Biochemist: What surface does this minibinder cover? The target is an Asp23/Gls24 family envelope stress response protein from Lachnospiraceae, and the binder has 68 residues.

Target: MAENTFTVEEGVTVTDEVMAAIAGLAASDVEGISYIGNGLTRENISHAGASKLSKGIHIIREEDGSITVRLAVVLKYGYEVPKVCHEIQEKVKTNVTNMTGIQVKEVDIRIASVEVNSTGEQA

Starting binder: SSAEEEILKLILEIFESLLGQLKKSKSEKAEKFFKRFIQFVEEMLGDNPEVKKLLEEMKKEFEEYISQ

This is the structural model for those sequences.
């Protein structure tokens, strides 16, 4: 049996991959995210084999049974970064725990890049 | 759009994993968890027409499984 599973209910397990996907869904509801990833370009995406790359989410198991969710995100231009990050952290913590019963100790956000508006503004 | 495609693939990936668990465990708790997942997606992304369409397919597949 894979050691990378969580028991979320009696008789129900989820993998780290599923945990990461749930976290990604929760984060995707936050306004200001362009996509989840490590600042991937079209070139990188092609080389990595898929534009829907590994979601940019890593699940870290803590000794007390909680998890830390590590997210790499690309943010949209024009949003307040600290506010967006706080909302991501809140949404991920709340929704992952509500869905799975697993406590989220920390949500670490890495901002891989901030998109610029292609209409020619470098603000 | 690629953002919508990624969201739909995330939903599908989770759905396939949970359905596989349901087929393996055959418990009411697994069925309950699967229902919670569908509700979770509906609450988060139910306004998206493509997600709503996917949700209807997922609900249908789930109901067909249970009625066995």
């Amino acid at each position: 049996m894979a050691e990378n599973t969580f028991t979320v209910e009696e008789g129900v397990t989820v993998t780290d991959e599923v945990m990461a996907a749930i976290a990604g869904l929760a984060a995707s509801d936050v306004e200001g995210i362009s996509y989840i990833g490590n600042g991937l370009t079209r070139e990188n995406i092609s080389h990595a084999g898929a534009s829907k790359l590994s979601k940019g989410i890593h699940i870290i198991r803590e000794e007390d049974g909680s998890i830390t969710v590590r997210l790499a995100v690309v943010l949209k231009y024009g949003y307040e970064v600290p506010k967006v990050c706080h909302e991501i952290q809140e949404k991920v913590k709340t929704n992952v725990t509500n869905m799975t019963g697993i406590q989220v100790k920390e949500v670490d956000i890495r901002i891989a890049s901030v998109e610029v508006n292609s209409t020619g503004e470098q603000a | 759009s690629s953002a919508e495609e990624e969201i739909l693939k995330l939903i599908l990936e989770i759905f396939e994993s949970l359905l596989g668990q349901l087929k393996k465990s055959k418990s009411e708790k697994a069925e309950k968890f699967f229902k919670r997942f569908i509700q979770f997606v509906e609450e988060m992304l139910g306004d998206n027409p493509e997600v709503k369409k996917l949700l209807e397919e997922m609900k249908k597949e789930f109901e067909e499984y249970i009625s066995q």

Structural biologist: It covers a largely hydrophobic patch formed by the target's helical residues Ala21, Ile22, Leu25 and Met99, along with the neighbouring strand and loop from Val8 to Thr15. Two binder helices lie against it. All structures and binding outcomes here are computed, not measured. At each step we mutate the best binder so far, the parent, and compare the variant with it.

Biochemist: First is Ser17→Phe, in the binder's first helix, where the serine only grazes target Val18. Does binding survive intact?

Structural biologist: Yes, it is predicted to be about the same. The ring lies against target Thr13, Val14, Thr15 and Val18, but covering this partly polar surface is apparently not enough for a gain. The parent stays.

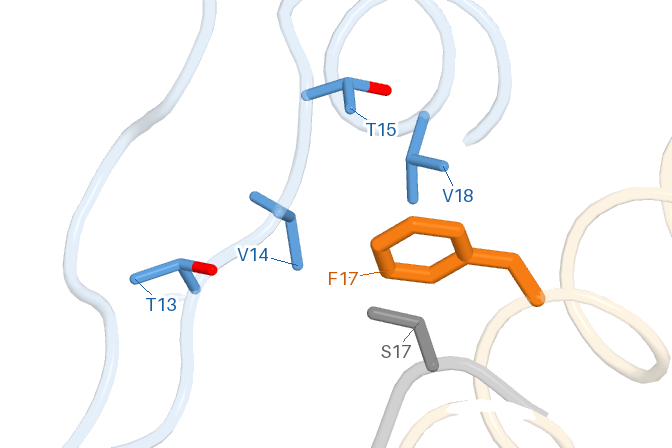
Ser17→Phe near target Thr13, Val14, Thr15 and Val18, with the old side chain gray, the new one orange and target residues blue. These views use one predicted model apiece and draw its polar contacts as dashes; the text goes by what most predictions agree on, which may be fewer bonds.

Biochemist: Phe37, in the second helix, rests on target Met99. Is binding preserved with Phe37→Lys?

Structural biologist: No, predicted binding falls sharply, and the variant has no reliable placement on the target. A charged, flexible lysine is probably a poor substitute for a ring against methionine.

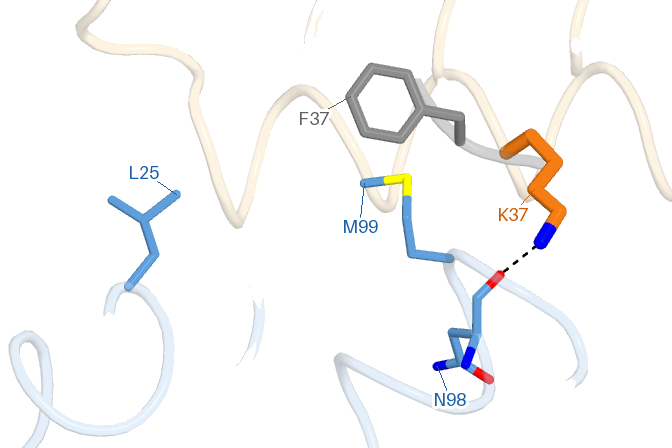
Phe37→Lys with target Leu25, Asn98 and Met99.

Biochemist: Next is Lys29→Met/Phe40→Tyr. Lys29 forms a salt bridge with target Glu10, and Phe40 sits among target Ile22, Leu25, Ala26, Asn95 and Met99. Stronger, weaker or no change?

Structural biologist: Weaker, by prediction. Met29 loses the salt bridge, while Tyr40 hydrogen bonds to target Asn95 and the backbone of Ile22 and Ala26. Those bonds may not repay burying a hydroxyl, but the two mutations cannot be separated here.

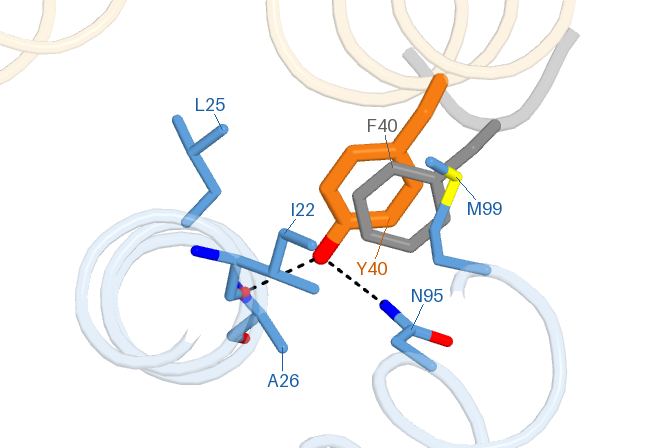
Phe40→Tyr with target Ile22, Leu25, Ala26, Asn95 and Met99.

Biochemist: Binder Glu13 pairs with target Lys55 but also lies near the negatively charged target Glu17. Does Glu13→Trp gain or lose affinity?

Structural biologist: Neither; predicted affinity is conserved, so the parent stays. Tryptophan leans on target Leu53, and binder Met44 picks up target Ala26. Losing an attraction and a repulsion together may roughly cancel.

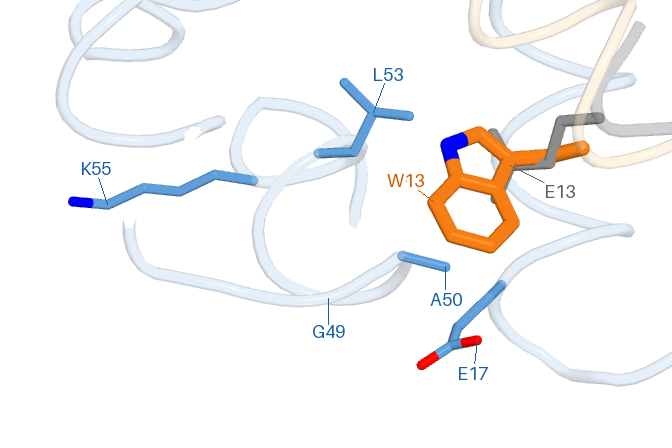
Glu13→Trp with target Glu17, Leu53 and Lys55.

Biochemist: Glu13→Gln/Lys29→Glu alters the binder's partners for both target Lys55 and Glu10. Is it worth pursuing?

Structural biologist: Not for binding, which is predicted to be unchanged. Gln13 only brushes target Glu17 and Lys55, and Glu29 sits against target Glu10 despite their like charges. Neither original salt bridge seems essential, though the mutations could offset each other.

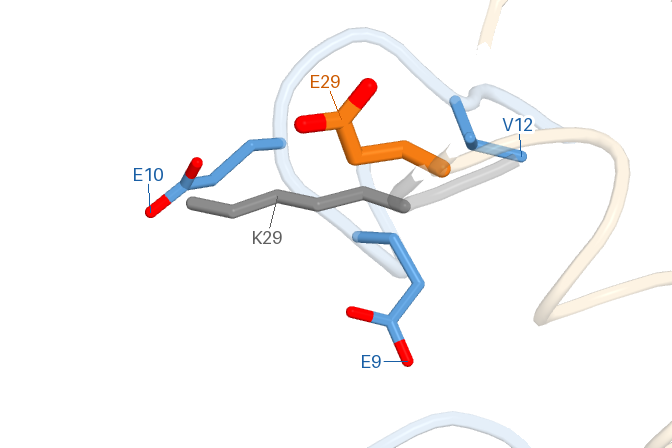
Lys29→Glu with target Glu9, Glu10 and Val12.

Biochemist: Now Glu13→Asp/Arg36→Phe. Glu13 has its Lys55 pairing. Arg36 bridges to target Glu9, lies along Met99 and hydrogen bonds to the backbone of Asn98 and Met99. Does binding hold?

Structural biologist: No, it weakens greatly in the prediction, with no trustworthy bound arrangement. Since position 13 tolerates other changes, I suspect the loss of arginine's polar contacts, though this pair doesn't isolate it.

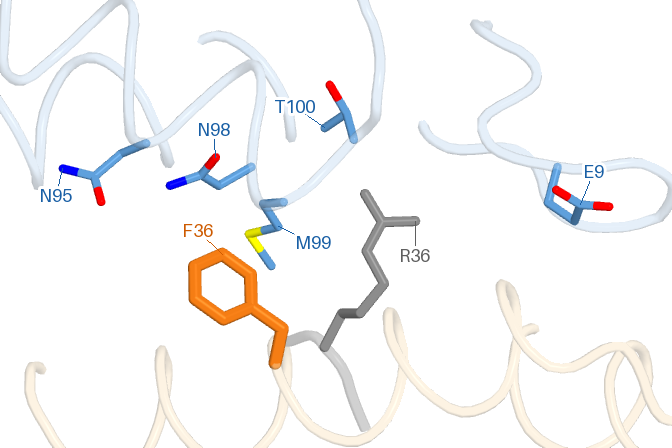
Arg36→Phe with target Glu9, Asn98 and Met99.

Biochemist: Binder Phe33 nestles among target Val8, Val12, Val14 and Met99. Is binding preserved with Phe33→Lys?

Structural biologist: No, it is predicted to be much reduced, and the binder finds no dependable position. Lysine would bring a charge into a greasy hollow, which is likely to be costly.

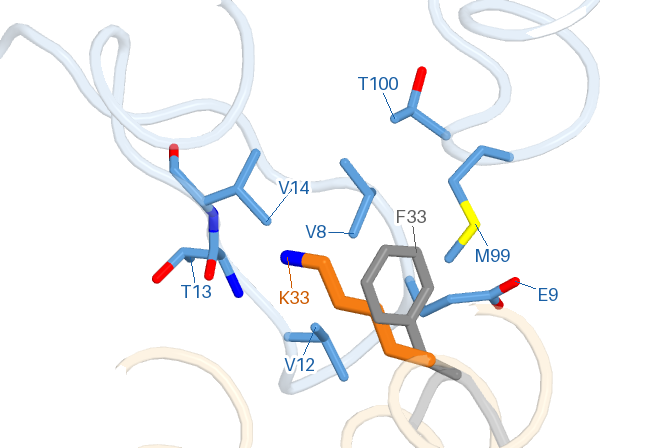
Phe33→Lys, laid onto the parent's pose, with target Val8, Val12, Val14 and Met99.

Biochemist: Back to binder Ser17 and its slight contact with target Val18. Where does Ser17→Glu fall: stronger, weaker or unchanged?

Structural biologist: No change is predicted. The glutamate just skims target Thr13 and Val18, which probably adds little. Binder Glu13 is no longer close to target Glu17, without evident benefit, and the parent stays.

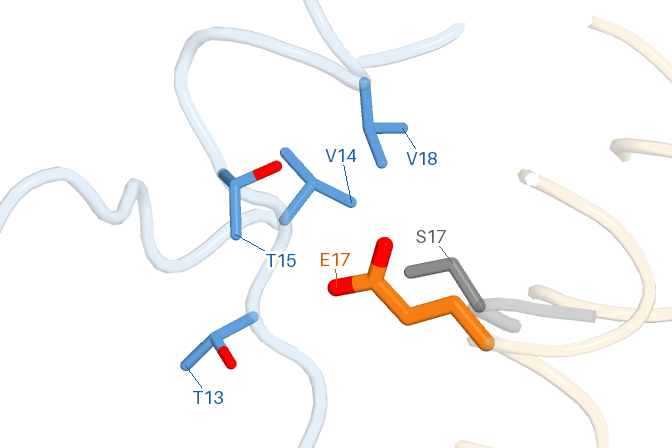
Ser17→Glu with target Thr13, Val14, Thr15 and Val18.

Biochemist: Glu6, early in the first helix, hardly reaches target Tyr35. Does Glu6→Pro gain or lose affinity?

Structural biologist: Neither, according to the model, so it isn't kept. Proline meets target Ile45, while binder Phe33 loses target Val14 and binder Glu13 eases away from target Glu17. Proline disrupts helices but may be tolerated this near the start of one.

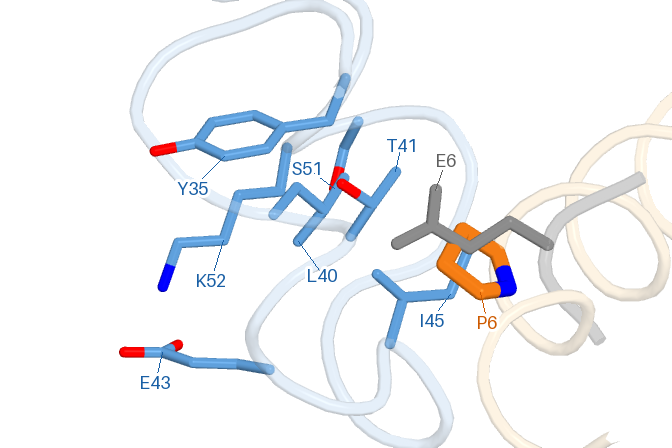
Glu6→Pro with target Tyr35 and Ile45.

Biochemist: Arg36→Asp/Phe40→Thr replaces the arginine linking target Glu9 to the Met99 backbone, and the ring between target Leu25 and Met99. Is that worth pursuing?

Structural biologist: No, it is predicted to bind far worse, with no credible docking. Aspartate could repel target Glu9, and threonine could leave hydrophobic surface uncovered. Either or both may be responsible.

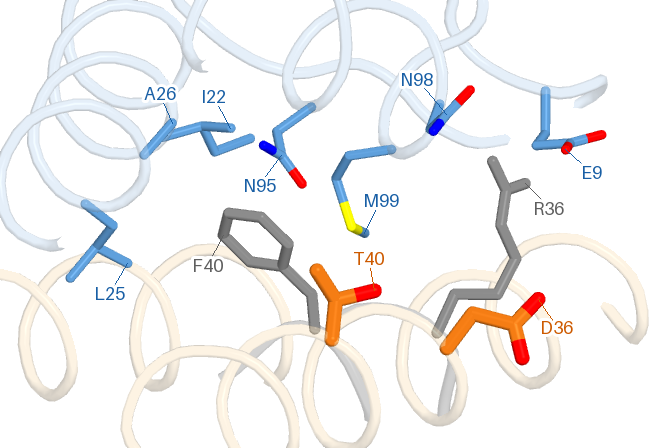
Arg36→Asp/Phe40→Thr, laid onto the parent's pose, with target Glu9, Ile22, Leu25, Asn95 and Met99.

Biochemist: Ser17→Tyr again replaces the serine that grazes target Val18. Does binding come through intact?

Structural biologist: Yes, and it is predicted to improve, making this the new parent. Tyrosine covers target Thr13 through Thr15 and Val18, as phenylalanine does, but also hydrogen bonds to the Thr13 backbone. That suggests the hydroxyl makes the difference. Binder Gln21 also settles against target Val12 and Thr13, and binder Met44 against target Ala26.

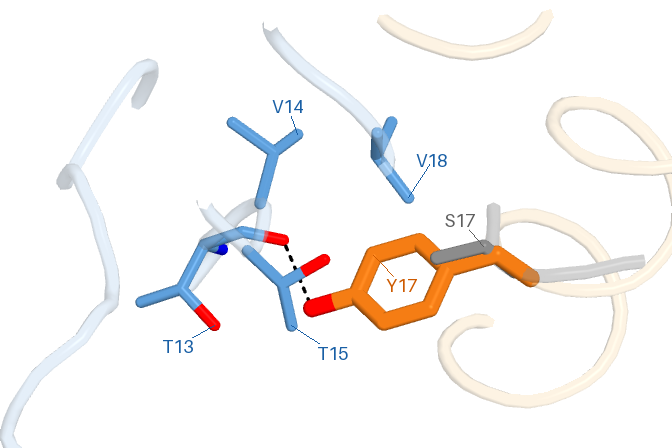
Ser17→Tyr with target Thr13, Val14, Thr15 and Val18.

Biochemist: Binder Leu10 lies over target Ala21, Gly24 and Leu25. Is binding preserved with Leu10→Arg?

Structural biologist: Preserved and improved, in the prediction, so Arg10 joins Tyr17 in the parent. Arginine touches the same residues, presumably through its long aliphatic stem. No new salt bridge appears, and the contacts don't explain the gain.

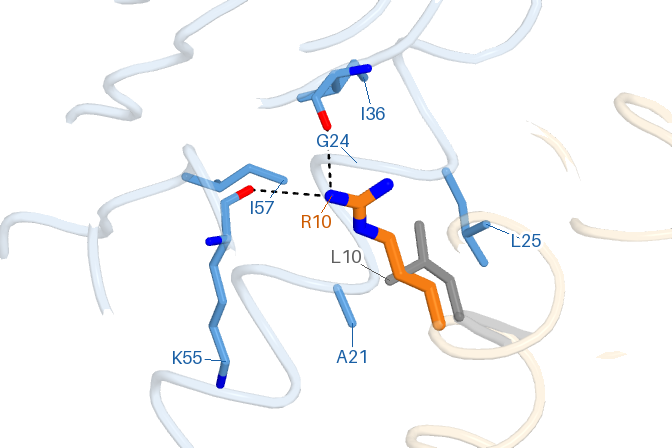
Leu10→Arg with target Ala21, Gly24, Leu25 and Lys55.

Biochemist: Consider Phe40→Leu/Leu45→Tyr in the second helix. Phe40 now contacts target Leu25, Ala26, Asn95 and Met99, while Leu45 is only just within reach of target Leu25 and Ser28. Stronger, weaker or the same?

Structural biologist: A weaker binder is predicted. Leu40 keeps only target Asn95 and Met99. Tyr45 lies against target Leu25, Ser28 and Asp29, hydrogen bonding to the backbone of Leu25 and Asp29. Binder Phe33 also trades target Glu9 for Val14 and Thr100. Reduced coverage at position 40 may outweigh the additions, but neither mutation is isolated.

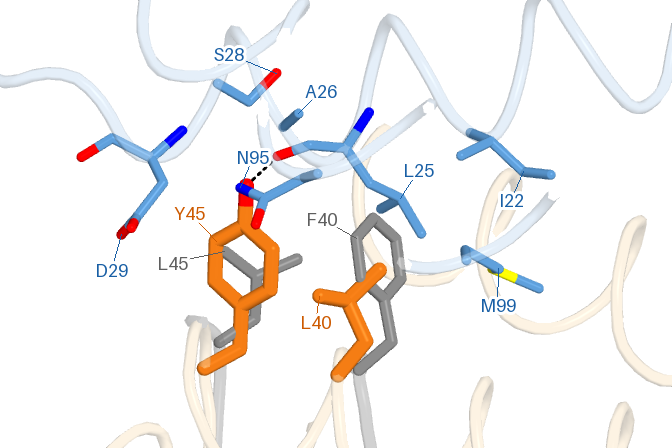
Phe40→Leu/Leu45→Tyr with target Leu25, Ala26, Ser28, Asp29, Asn95 and Met99.

Biochemist: Binder Gln21 rests on target Val12 and Thr13 and hydrogen bonds to the Thr13 backbone. Does Gln21→His gain or lose affinity?

Structural biologist: It loses a great deal of predicted affinity. Histidine keeps the backbone bond and the Val12 contact, giving up only the close fit against Thr13. A rigid ring may suit this strand less well, but the contacts hardly explain so large a drop.

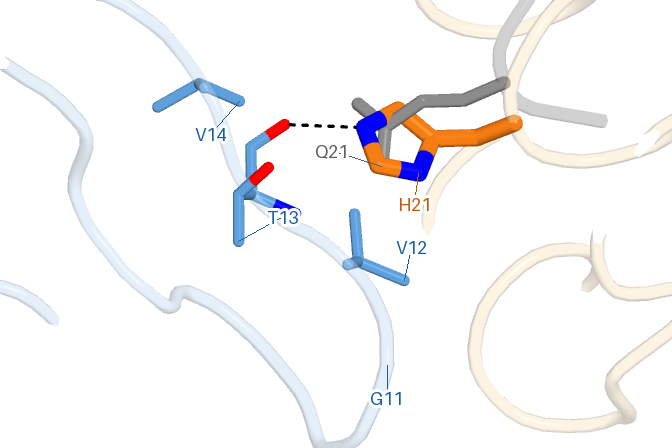
Gln21→His with target Gly11, Val12, Thr13 and Val14.

Biochemist: Ile14, in the first helix, fits against target Val18, Ala21, Ile22 and Leu25. Is Ile14→Lys worth pursuing?

Structural biologist: No, its predicted binding is far worse, and its placement becomes uncertain. Those neighbours are all nonpolar, so a buried lysine would probably have nothing to compensate its charge.

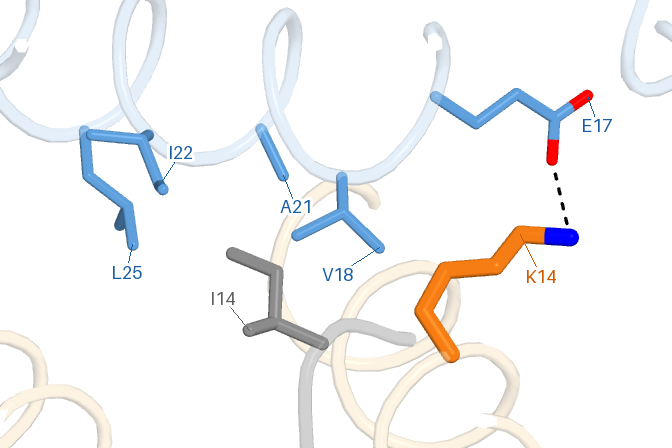
Ile14→Lys with target Val18, Ala21, Ile22 and Leu25.

Biochemist: Binder Phe33 currently touches target Val8, Glu9, Val12 and Met99. Does binding survive Phe33→Trp?

Structural biologist: No, a large loss is predicted. Tryptophan keeps those neighbours and adds a hydrogen bond to the Met99 backbone, and other new contacts form nearby. Farther away, however, binder Ile7 loses target Ser28, and binder Arg10 loses target Ala21 and Gly24. The bigger ring may tilt the binder. Together with the lysine result, this suggests that both size and hydrophobicity matter here.

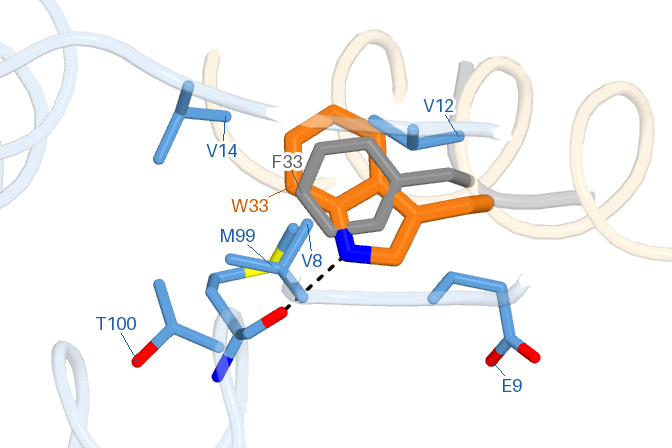
Phe33→Trp with target Val8, Glu9, Val12 and Met99.

Biochemist: Binder Arg36 still pairs with target Glu9, lies along Met99 and bonds to its backbone. Is binding preserved with Arg36→Glu alone?

Structural biologist: No, it is greatly reduced in the prediction, with no convincing complex. Glutamate cannot donate that hydrogen bond, and it would likely repel target Glu9.

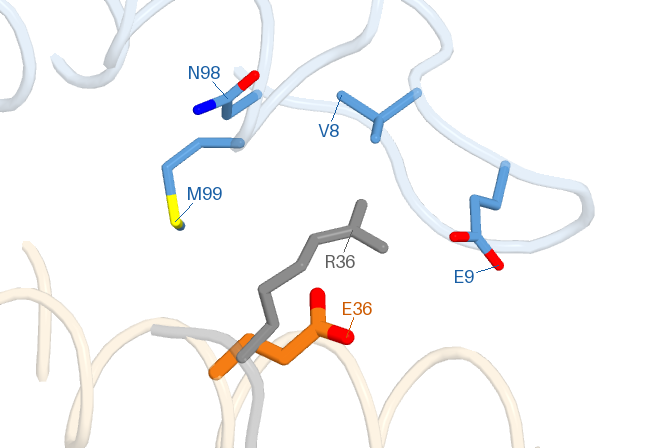
Arg36→Glu with target Val8, Glu9, Asn98 and Met99.

Biochemist: Arg36→Val puts a small, neutral side chain at that same spot by target Glu9 and Met99. Stronger, weaker or no change?

Structural biologist: Much weaker, by prediction, and again without a reliable placement. So repulsion cannot be the whole explanation. Every variant lacking Arg36 fares badly, which suggests that its reach, positive charge and hydrogen bonding are what count.

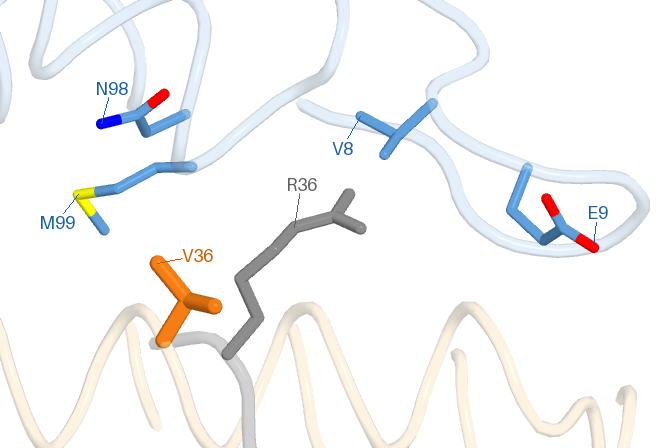
Arg36→Val with target Val8, Glu9, Asn98 and Met99.

Biochemist: Take Lys9→Glu/Leu45→Phe. Binder Lys9 has no lasting target contact, and Leu45 only brushes target Leu25 and Ser28. Does the variant gain or lose affinity?

Structural biologist: It gains predicted affinity and becomes the parent. Phe45 sits firmly against target Leu25 and Ser28, though binder Phe40 loses target Ala26. The binder's new Glu9 makes no steady contact either. Extra hydrophobic coverage is a plausible reason, but the charge change could contribute, and neither mutation appears alone.

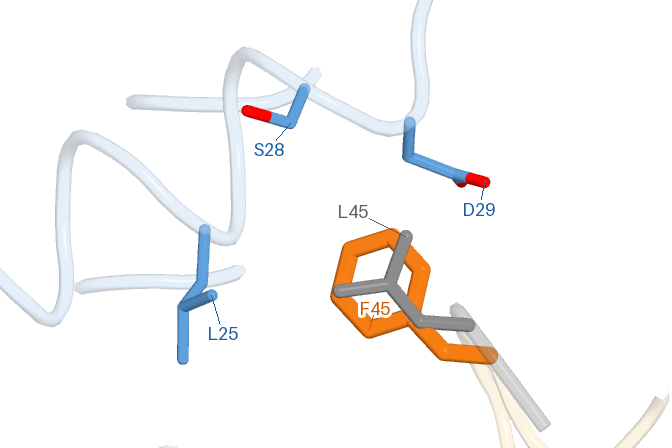
Leu45→Phe with target Leu25, Ser28 and Asp29.

Biochemist: Which design comes out best overall?

Structural biologist: That one, carrying Lys9→Glu/Leu10→Arg/Ser17→Tyr/Leu45→Phe. It is predicted to bind far better than the starting design, and its interface is modelled with confidence.

Final binder: SSAEEEILERILEIFEYLLGQLKKSKSEKAEKFFKRFIQFVEEMFGDNPEVKKLLEEMKKEFEEYISQ

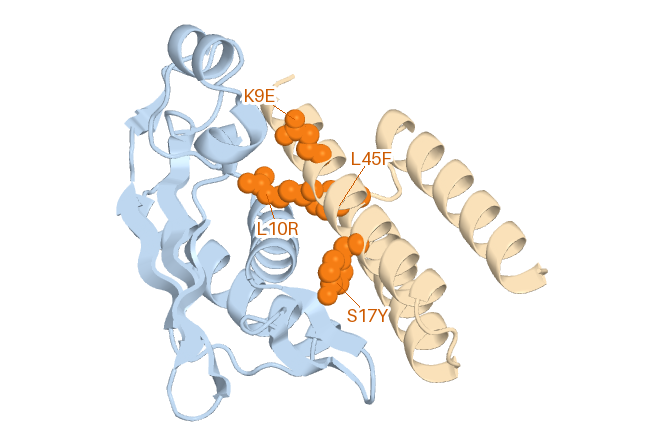
The whole final complex, with the target pale blue, the binder pale orange and the side chains that differ from the start as orange spheres.

Biochemist: So what does this target want from a binder?

Structural biologist: The predictions favor a well-fitted hydrophobic centre: binder Ile14 against the target helix around Ile22, Phe33 in the hollow by target Val8 and Val12, and Phe37 on target Met99. Phe40 between target Leu25 and Met99 also looks worth keeping, although it only changes alongside other mutations.

Around that centre, they favor specific polar contacts: binder Arg36 reaching target Glu9 and the Met99 backbone, and binder Tyr17 and Gln21 bonding to the backbone of target Thr13. Arg10 is preferred over leucine for unclear reasons, and Phe45 beside target Leu25 is favored together with the binder's Glu9. Binder positions 6, 13 and 29 appear more forgiving.

They argue against lysine at binder positions 14, 33 or 37, a bulkier ring at 33, histidine at 21, and giving up Arg36. Added contacts alone do not ensure better predicted binding; the side chain has to fit without disturbing the rest of the interface.